User: The target is a DUF302 domain-containing protein from Bacteroidota.

Target sequence: MKINVIIAGIILFTSSITTAQTQVMEKPVVMLEDQSRYGFDETISQLSAIIVERGWKITTTHDLQGTMKKNGKEVLPVSVIELCNPNHAYQILSKDEFRNVSPMLPCRISVYEKSDGITYLSRMNAPAFAGMIGGEAGITMVRAFNETEEMLGGVIRK

Starting minibinder: SLEDKDWSNLSESDEAELYDLIDQIFKMAEKIANTSPDSPLYKNKVVELRLIQRVFMDKLREIAAAQ

Computed backbone of the complex, before any changes:
Amino acid sequence: MKINVIIAGIILFTSSITTAQTQVMEKPVVMLEDQSRYGFDETISQLSAIIVERGWKITTTHDLQGTMKKNGKEVLPVSVIELCNPNHAYQILSKDEFRNVSPMLPCRISVYEKSDGITYLSRMNAPAFAGMIGGEAGITMVRAFNETEEMLGGVIRK
Amino acid sequence: SLEDKDWSNLSESDEAELYDLIDQIFKMAEKIANTSPDSPLYKNKVVELRLIQRVFMDKLREIAAAQ
């Protein structure tokens, strides 16, 4: 297919999608929160297993409850899992124009219990920020987010 | 308009970059076609496609401006 035909087709297709998607959220949610189908310890165990099974790496798990206890403060269980796909990170870190995005790497998922006894998960609404960053870094952020959302499907209560 | 421009005289570098973006667009469109509209992942995949298309359009504008 000639490149002129392909380009014209994509421009027209883009216009059609924009028209069909004219309804935009009035206010983007900064953080996405869902209930886990498991308790606190099992949520971390199950999610950690899914992350590794999907070929991502867990770089650190922050036991924030333990940190607060060491500082003389009692809180309900809360941990933050940091996870990374090196291929996505490379797309951002290998280009000078995108290296300023590095504070948003690695991806983070928080797991915590509330006073109702239910365990929740939270993560940044990366698609809401990806458009402001733009370029390949924005694409990579949404791509990484979509992969981690698929992982969360294994632990989120339906 | 960009759709009416003749794109057949691209540098090898620009052509390669555009074909890569075109490939990403088609692959993402296929993933969306295979995703239930009721899935929470559907909206996120649409956002991914829109960002790829935006990068593609920006590249076209960049090339056109350099002419």
């Amino acid at each position: 297919m000639k490149i002129n035909v392909i380009i014209a087709g994509i421009i027209l297709f883009t216009s059609s999608i924009t028209t069909a998607q004219t309804q935009v959220m009035e206010k983007p949610v900064v953080m996405l929160e869902d209930q886990s189908r498991y308790g606190f310890d099992e949520t971390i165990s199950q999610l950690s297993a899914i992350i590794v099974e999907r070929g991502w790496k867990i770089t650190t798990t922050h036991d924030l409850q333990g940190t607060m206890k060491k500082n003389g403060k009692e809180v309900l269980p809360v941990s933050v899992i940091e996870l990374c796909n090196p291929n996505h990170a490379y797309q951002i870190l290998s280009k000078d124009e995108f290296r300023n995005v590095s504070p948003m790497l690695p991806c983070r998922i928080s797991v915590y219990e509330k006073s109702d006894g239910i365990t929740y998960l939270s993560r940044m609404n990366a698609p809401a920020f990806a458009g402001m960053i733009g370029g390949e870094a924005g694409i990579t952020m949404v791509r990484a987010f979509n992969e981690t959302e698929e992982m969360l499907g294994g632990v989120i209560r339906k | 308009s960009l759709e009416d421009k003749d794109w057949s005289n691209l540098s090898e570098s620009d052509e390669a970059e555009l074909y890569d973006l075109i490939d990403q667009i088609f692959k993402m469109a296929e993933k969306i076609a295979n995703t239930s509209p009721d899935s929470p992942l559907y909206k996120n995949k649409v956002v991914e496609l829109r960002l790829i298309q935006r990068v593609f359009m920006d590249k076209l504008r960049e090339i056109a401006a350099a002419q």

All structures and outcomes here are computed predictions and may not reflect real binding.

Would the binder bind better or worse after K5→H/D6→E/Q53→N?

Expert: Neither, it is predicted to be similar. The starting design has no reliable pose for comparing contacts. In the mutant, loop residues H5 and E6 graze target N4, while N53 in helix 2 hydrogen-bonds to target T14. The start remains the running best.

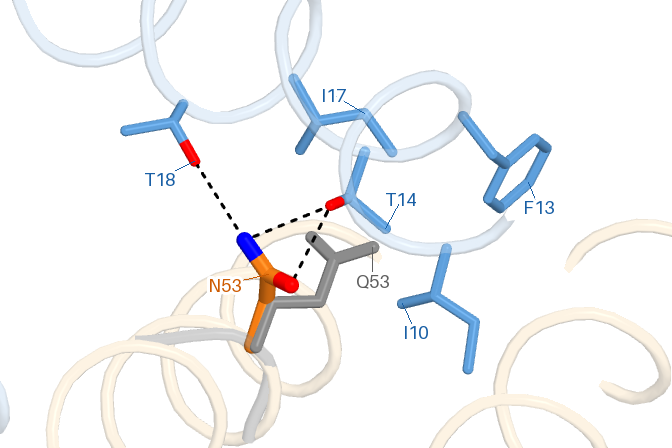
Q53→N near target T14, with the old side chain gray, the new one orange and target residues blue. Each close-up shows one of several predicted models, with close polar atoms joined by dashes; the text counts only contacts that most of the models share.

User: Evaluate how E3→F/L10→V/N44→V affects this binder compared with the running best.

Expert: It probably underperforms, so the edits are dropped. Two loop positions change, and helix 2 swaps an amide for a branched hydrophobic group. Neither design docks convincingly, so contacts cannot explain the decline.

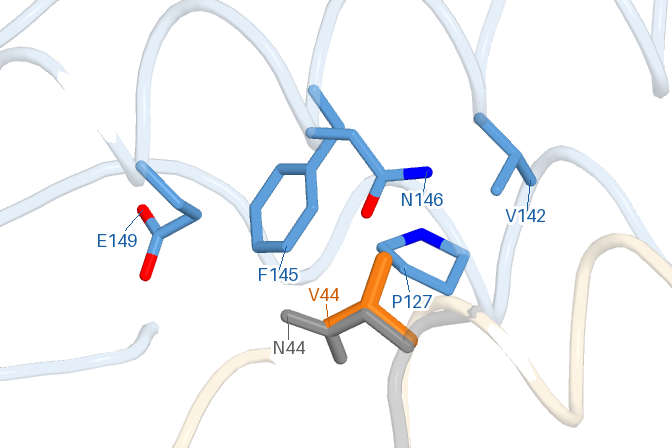
N44→V near target F145, N146 and E149.

User: Give a verdict on N44→G/R50→Q: tighter, looser, or same binding?

Expert: Tighter, by prediction, and this mutant becomes the running best. A defined pose appears, with the backbone of G44 hydrogen-bonding to target N146, and Q50 resting against target I17 and Q21. Glycine may let helix 2 approach more closely, but neither edit can be credited alone.

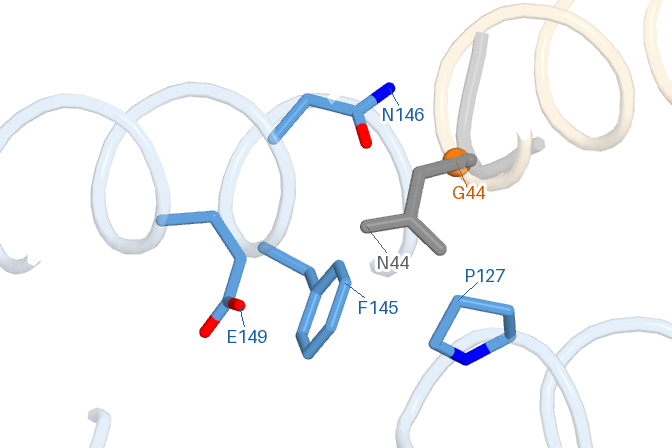
N44→G near target P127, F145 and N146.

User: Does Y19→V/Q53→N weaken the interaction between the binder and the target?

Expert: No, the modelled interaction is essentially unaffected, and neither edit is kept. In helix 1, the smaller V19 loses tyrosine's contact with target I3, while N53 preserves glutamine's hydrogen bond to target T14. Binder E48 also slips off target V142, at little apparent cost.

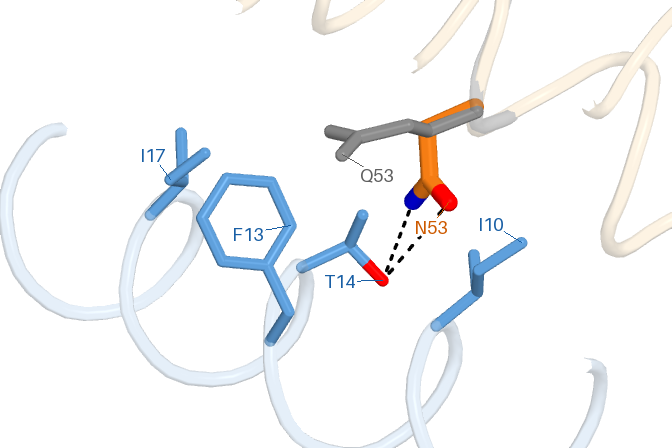
Q53→N near target F13, T14 and I17.

User: Would binding be better or worse after K45→G?

Expert: Worse, the prediction suggests, so K45 stays. It only brushes target N146 and E150, yet the pose becomes uncertain without it. A second glycine beside G44 may make helix 2 too flexible.

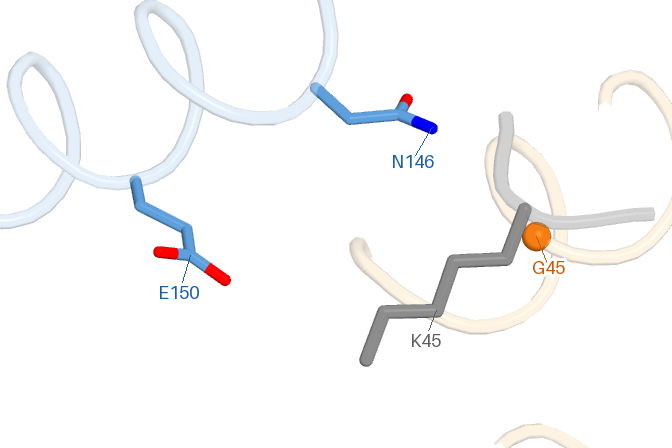
K45→G near target N146 and E150.

User: How does D6→Q/E48→K/Q50→M compare with the running best?

Expert: It probably underperforms by a wide margin and is discarded. In the running best, D6 hydrogen-bonds to target N4, and Q50 meets target I17 and Q21. Binder E48 lies against target V142 and R143, forming a salt bridge with R143 and a hydrogen bond to N146. The mutant has no dependable pose. Lysine could repel target R143, though the other edits may contribute.

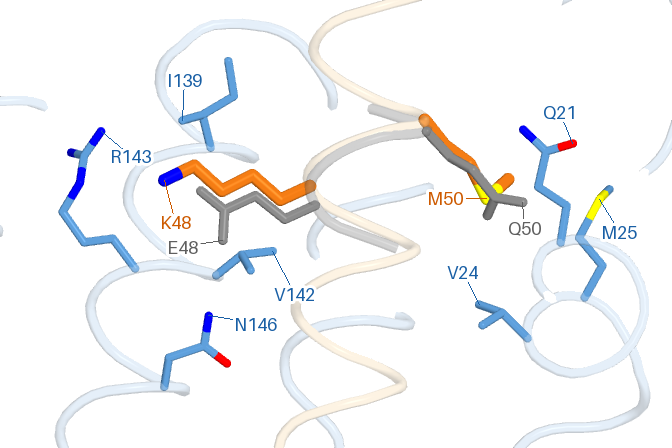
E48→K/Q50→M near target Q21, V142, R143 and N146.

User: Tighter, looser, or the same with E48→I?

Expert: Much looser in the prediction, with no settled pose, so E48 stays. Isoleucine offers hydrophobic surface but cannot replace the salt bridge to target R143 or the hydrogen bond to target N146. This isolated edit suggests that glutamate's polar end matters.

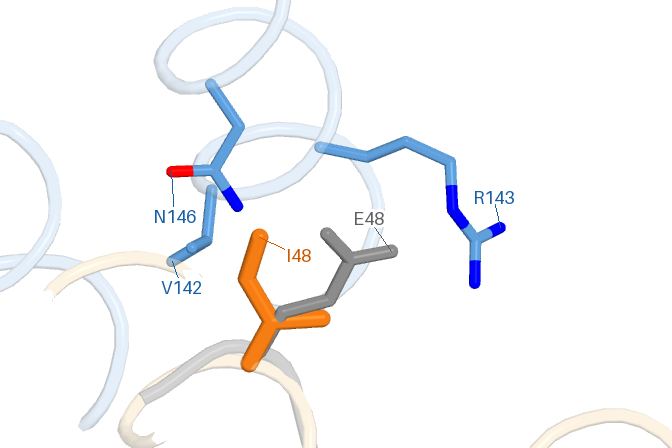
E48→I laid onto the earlier design's pose, near target V142, R143 and N146.

User: Does W7→I weaken the interaction?

Expert: No, predicted binding hardly moves, and the edit is not adopted. Loop residue W7 touches target I7 and makes a backbone hydrogen bond to target N4, whereas isoleucine finds no lasting partner. Binder E3 and L60 also lose contact with target A8 and I11, respectively. The contacts do not explain why these losses are tolerated.

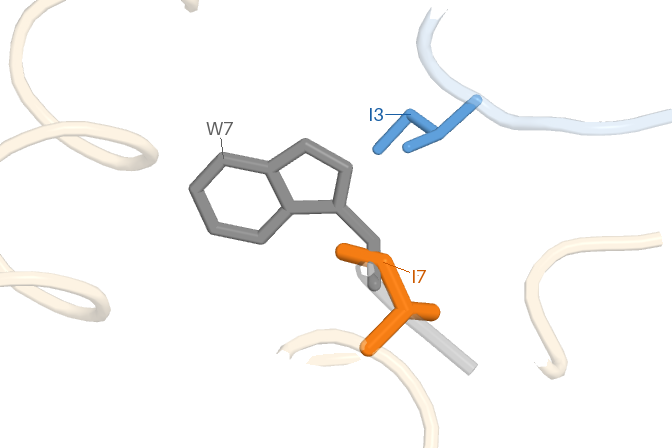
W7→I near target I3, with the old binder laid onto the new pose.

User: Would the binder do better or worse with E3→L/D6→G/L51→F?

Expert: Worse, according to the prediction, so the running best stands. Beforehand, E3 touches target A8 and I11, D6 bonds to target N4, and L51 nestles against target A130 and V142. Afterwards, the placement is uncertain. Phenylalanine might crowd its site, or glycine might loosen the loop.

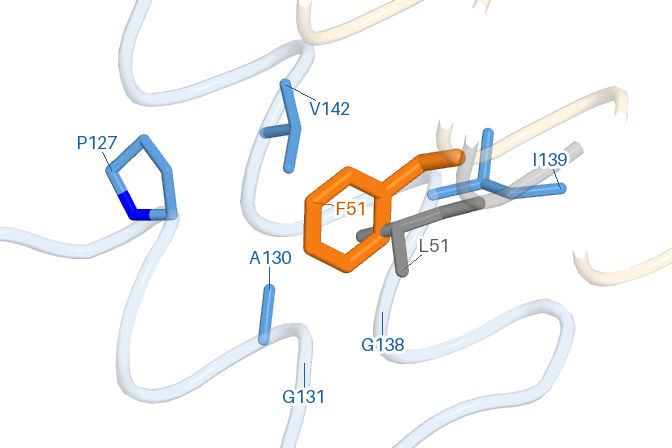
L51→F near target A130, I139 and V142.

User: Evaluate K5→Y/K43→F/R54→L against the running best.

Expert: It probably falls short and is set aside. Binder K5 skims target N4, K43 leans on target V24, and R54 hydrogen-bonds to the backbone of target G131. With these positive charges removed, no clear pose emerges. Leucine's side chain cannot make arginine's bond, which may be part of the cause.

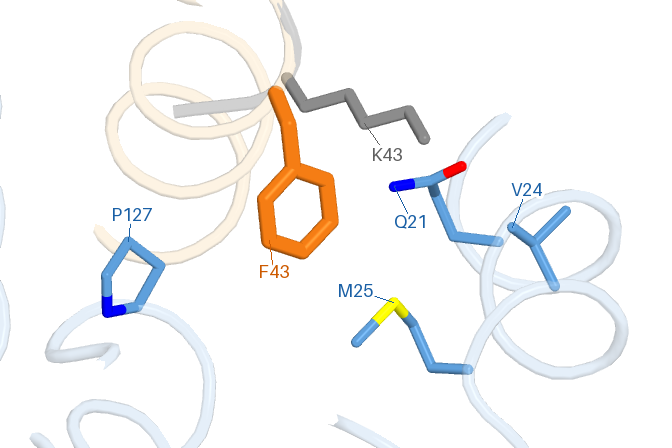
K43→F near target Q21, V24 and M25.

User: What is the verdict on E48→Y/L49→Y: tighter, looser, or the same?

Expert: Far looser, as modelled, and neither edit is kept. Binder L49 only grazes target F13, whereas E48 has polar partners in target R143 and N146. The mutant cannot be placed reliably. Losing the carboxylate is a plausible cause, as with E48→I, although two bulky rings could also interfere.

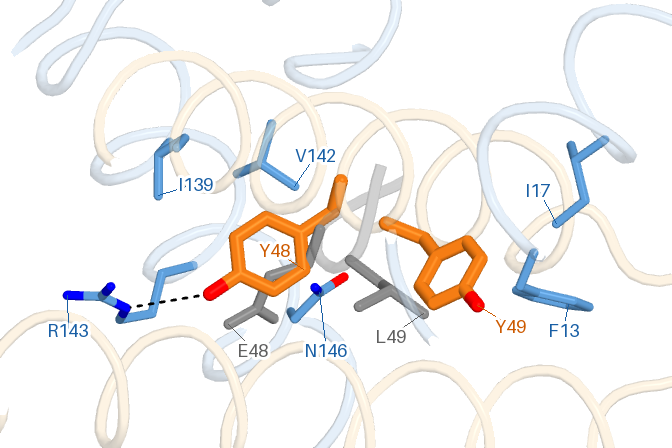
E48→Y/L49→Y near target F13, R143 and N146.

User: Does M57→F weaken the interaction?

Expert: No, it is expected to be about the same, so M57 stays. Phenylalanine keeps methionine's contact with target I11 and reaches T14. Binder L10 and L18 gain contact with target I3, but E3, D6 and L60 lose their links to target A8, N4 and I11, respectively. The gains and losses may cancel.

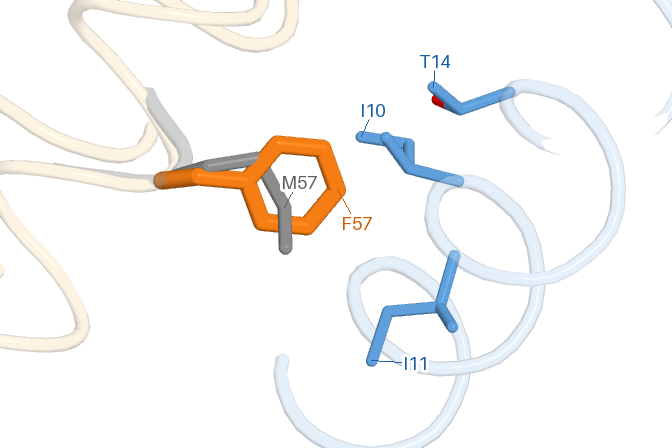
M57→F near target I10, I11 and T14.

User: Would binding be better or worse after G44→M/Q50→L?

Expert: Much worse, by prediction, and the mutant is dropped. The pose that places G44 against target N146 and Q50 against target I17 and Q21 is no longer well defined. Methionine may obstruct the close approach, and leucine removes a polar amide, but their effects cannot be separated.

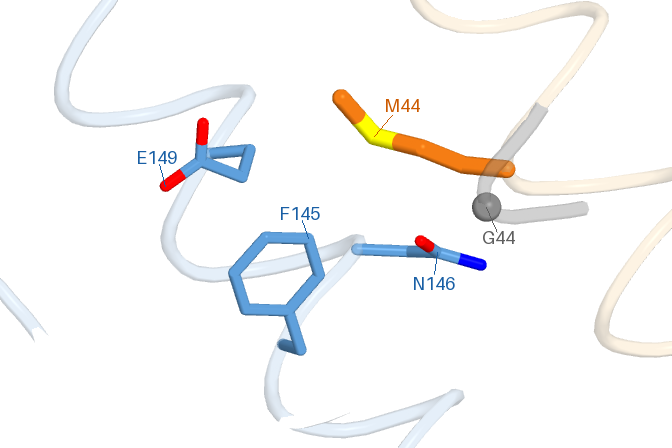
G44→M near target F145, N146 and E149.

User: How does D6→L/W7→Y/M57→I fare against the running best?

Expert: It probably underperforms, so nothing carries forward. Binder D6 and W7 hold target N4 through hydrogen bonds, W7 touches target I7, and M57 meets target I11. The mutant lacks a trustworthy pose. Other mutants shed those loop contacts with little effect, so the cause is unclear.

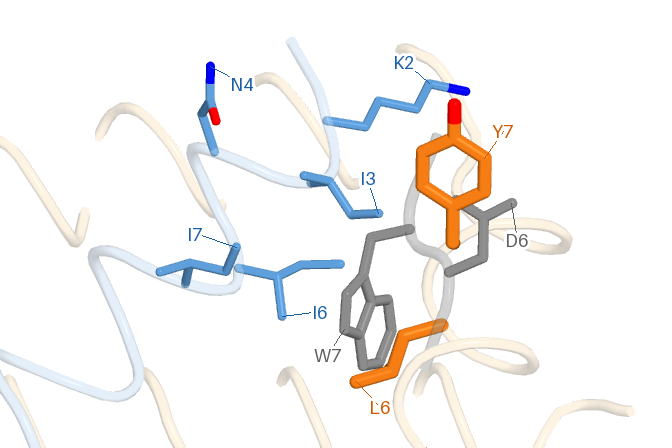
D6→L/W7→Y near target I3, N4 and I7.

User: Give a verdict on P40→R: tighter, looser, or the same?

Expert: Far tighter in the prediction, making this the running best. The loop proline has no stable target partner. Arginine forms a salt bridge with target E149, hydrogen-bonds to that residue's backbone and lies against target I156. Its reach and charge appear to add an anchor that outweighs any repulsion from nearby target R123.

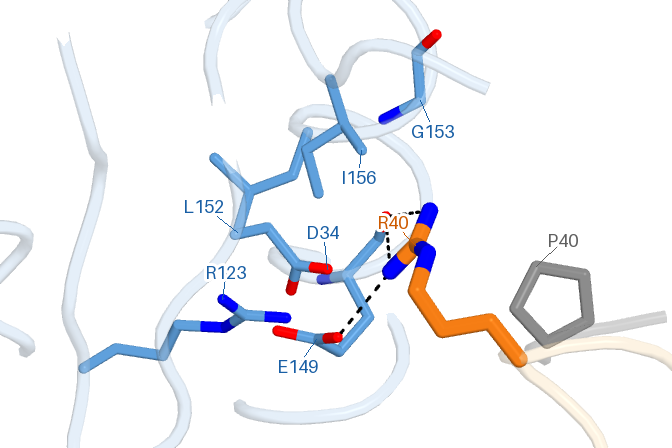
P40→R near target R123, E149 and I156.

User: Does Q53→F weaken the interaction?

Expert: No, computed binding is essentially unchanged, and Q53 stays. The ring gives up the hydrogen bond to target T14 but rests on both T14 and I10, while binder R54 loses its packing against target G131. Added hydrophobic contact may offset these losses.

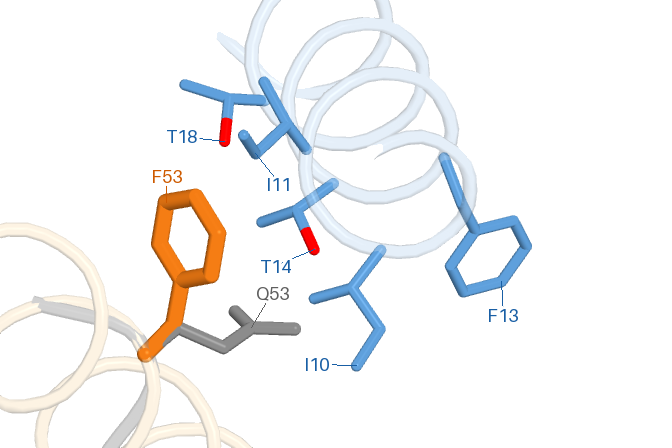
Q53→F near target I10 and T14.

User: Would the binder bind better or worse after Q24→R/K27→A/K45→Y?

Expert: Better, as predicted, and all three edits join the running best. In helix 1, R24 trades glutamine's hydrogen bond to target R143 for a salt bridge with target E136. Position 27 has no steady partner either way. Where K45 only brushes the target, Y45 presses against target N146 and hydrogen-bonds to E150, although binder L51 loses contact with target V142. Either R24 or Y45 could account for the gain.

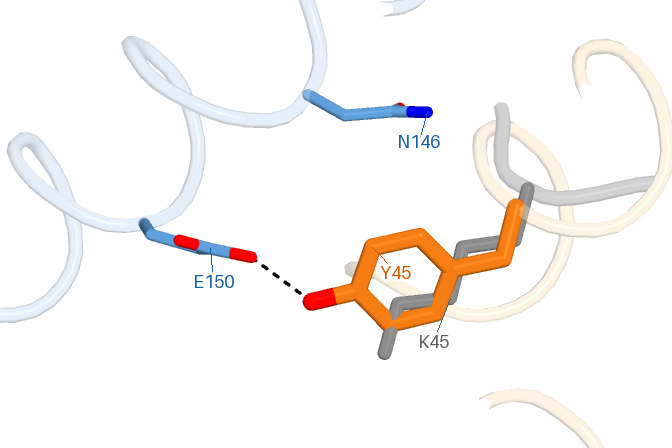
K45→Y near target N146 and E150.

User: Evaluate E3→A/D4→E/Q53→K against the running best.

Expert: It probably matches it, so the edits are not retained. Binder A3 touches target A8 and I11 just as glutamate does, and position 4 remains unengaged. K53 keeps the contact with target T14 and adds hydrogen bonds to T14 and S15, while binder Q50 reaches target T18. The cost of stripping water from lysine may cancel the benefit.

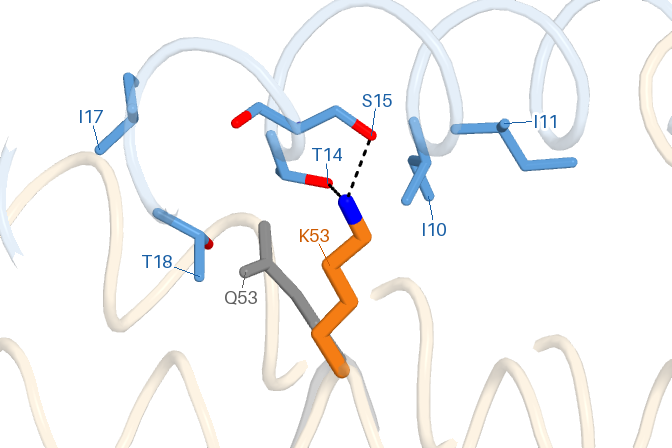
Q53→K near target T14, S15 and T18.

User: Which design is best overall?

Expert: The one carrying Q24→R/K27→A/P40→R/N44→G/K45→Y/R50→Q. It has a confidently modelled interface and is predicted to bind far better than the start.

Its sequence: SLEDKDWSNLSESDEAELYDLIDRIFAMAEKIANTSPDSRLYKGYVVELQLIQRVFMDKLREIAAAQ

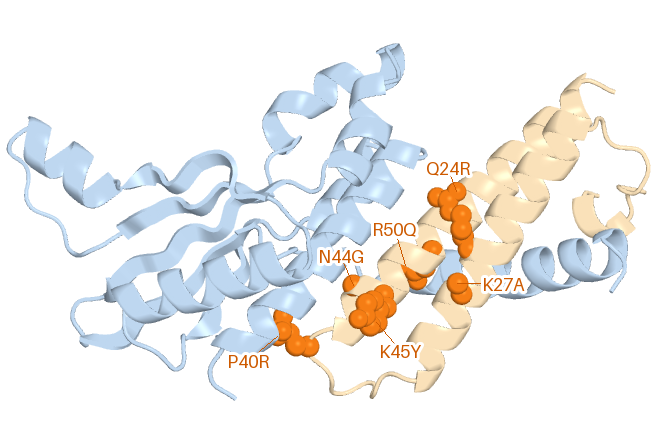
The final complex, with the target pale blue, the binder pale orange and side chains that differ from the start as orange spheres.

User: What does this target want from a binder?

Expert: The predictions favor hydrophobic coverage of two surfaces. Binder W7, Y19, I22, I25, F56, M57 and L60 cover the isoleucines of the target's N-terminal helix, while binder V47, L51, I52 and V55 cover the patch around target A130, I139 and V142.

Around these, they favor well-placed polar groups. The clearest cases are arginine at binder position 40, facing target E149, and glutamate at 48, beside target R143 and N146. Tiny G44 with polar Q50 is also favored, as is positive R24 with aromatic Y45, though these gains come only from combined edits. Binder position 53 tolerates amide, aromatic and positive side chains.

The predictions argue against replacing E48 or putting glycine at 45. Less certainly, because other edits accompany them, they also discourage larger side chains at 44 and 51 and hydrophobic replacements at 50 and 54.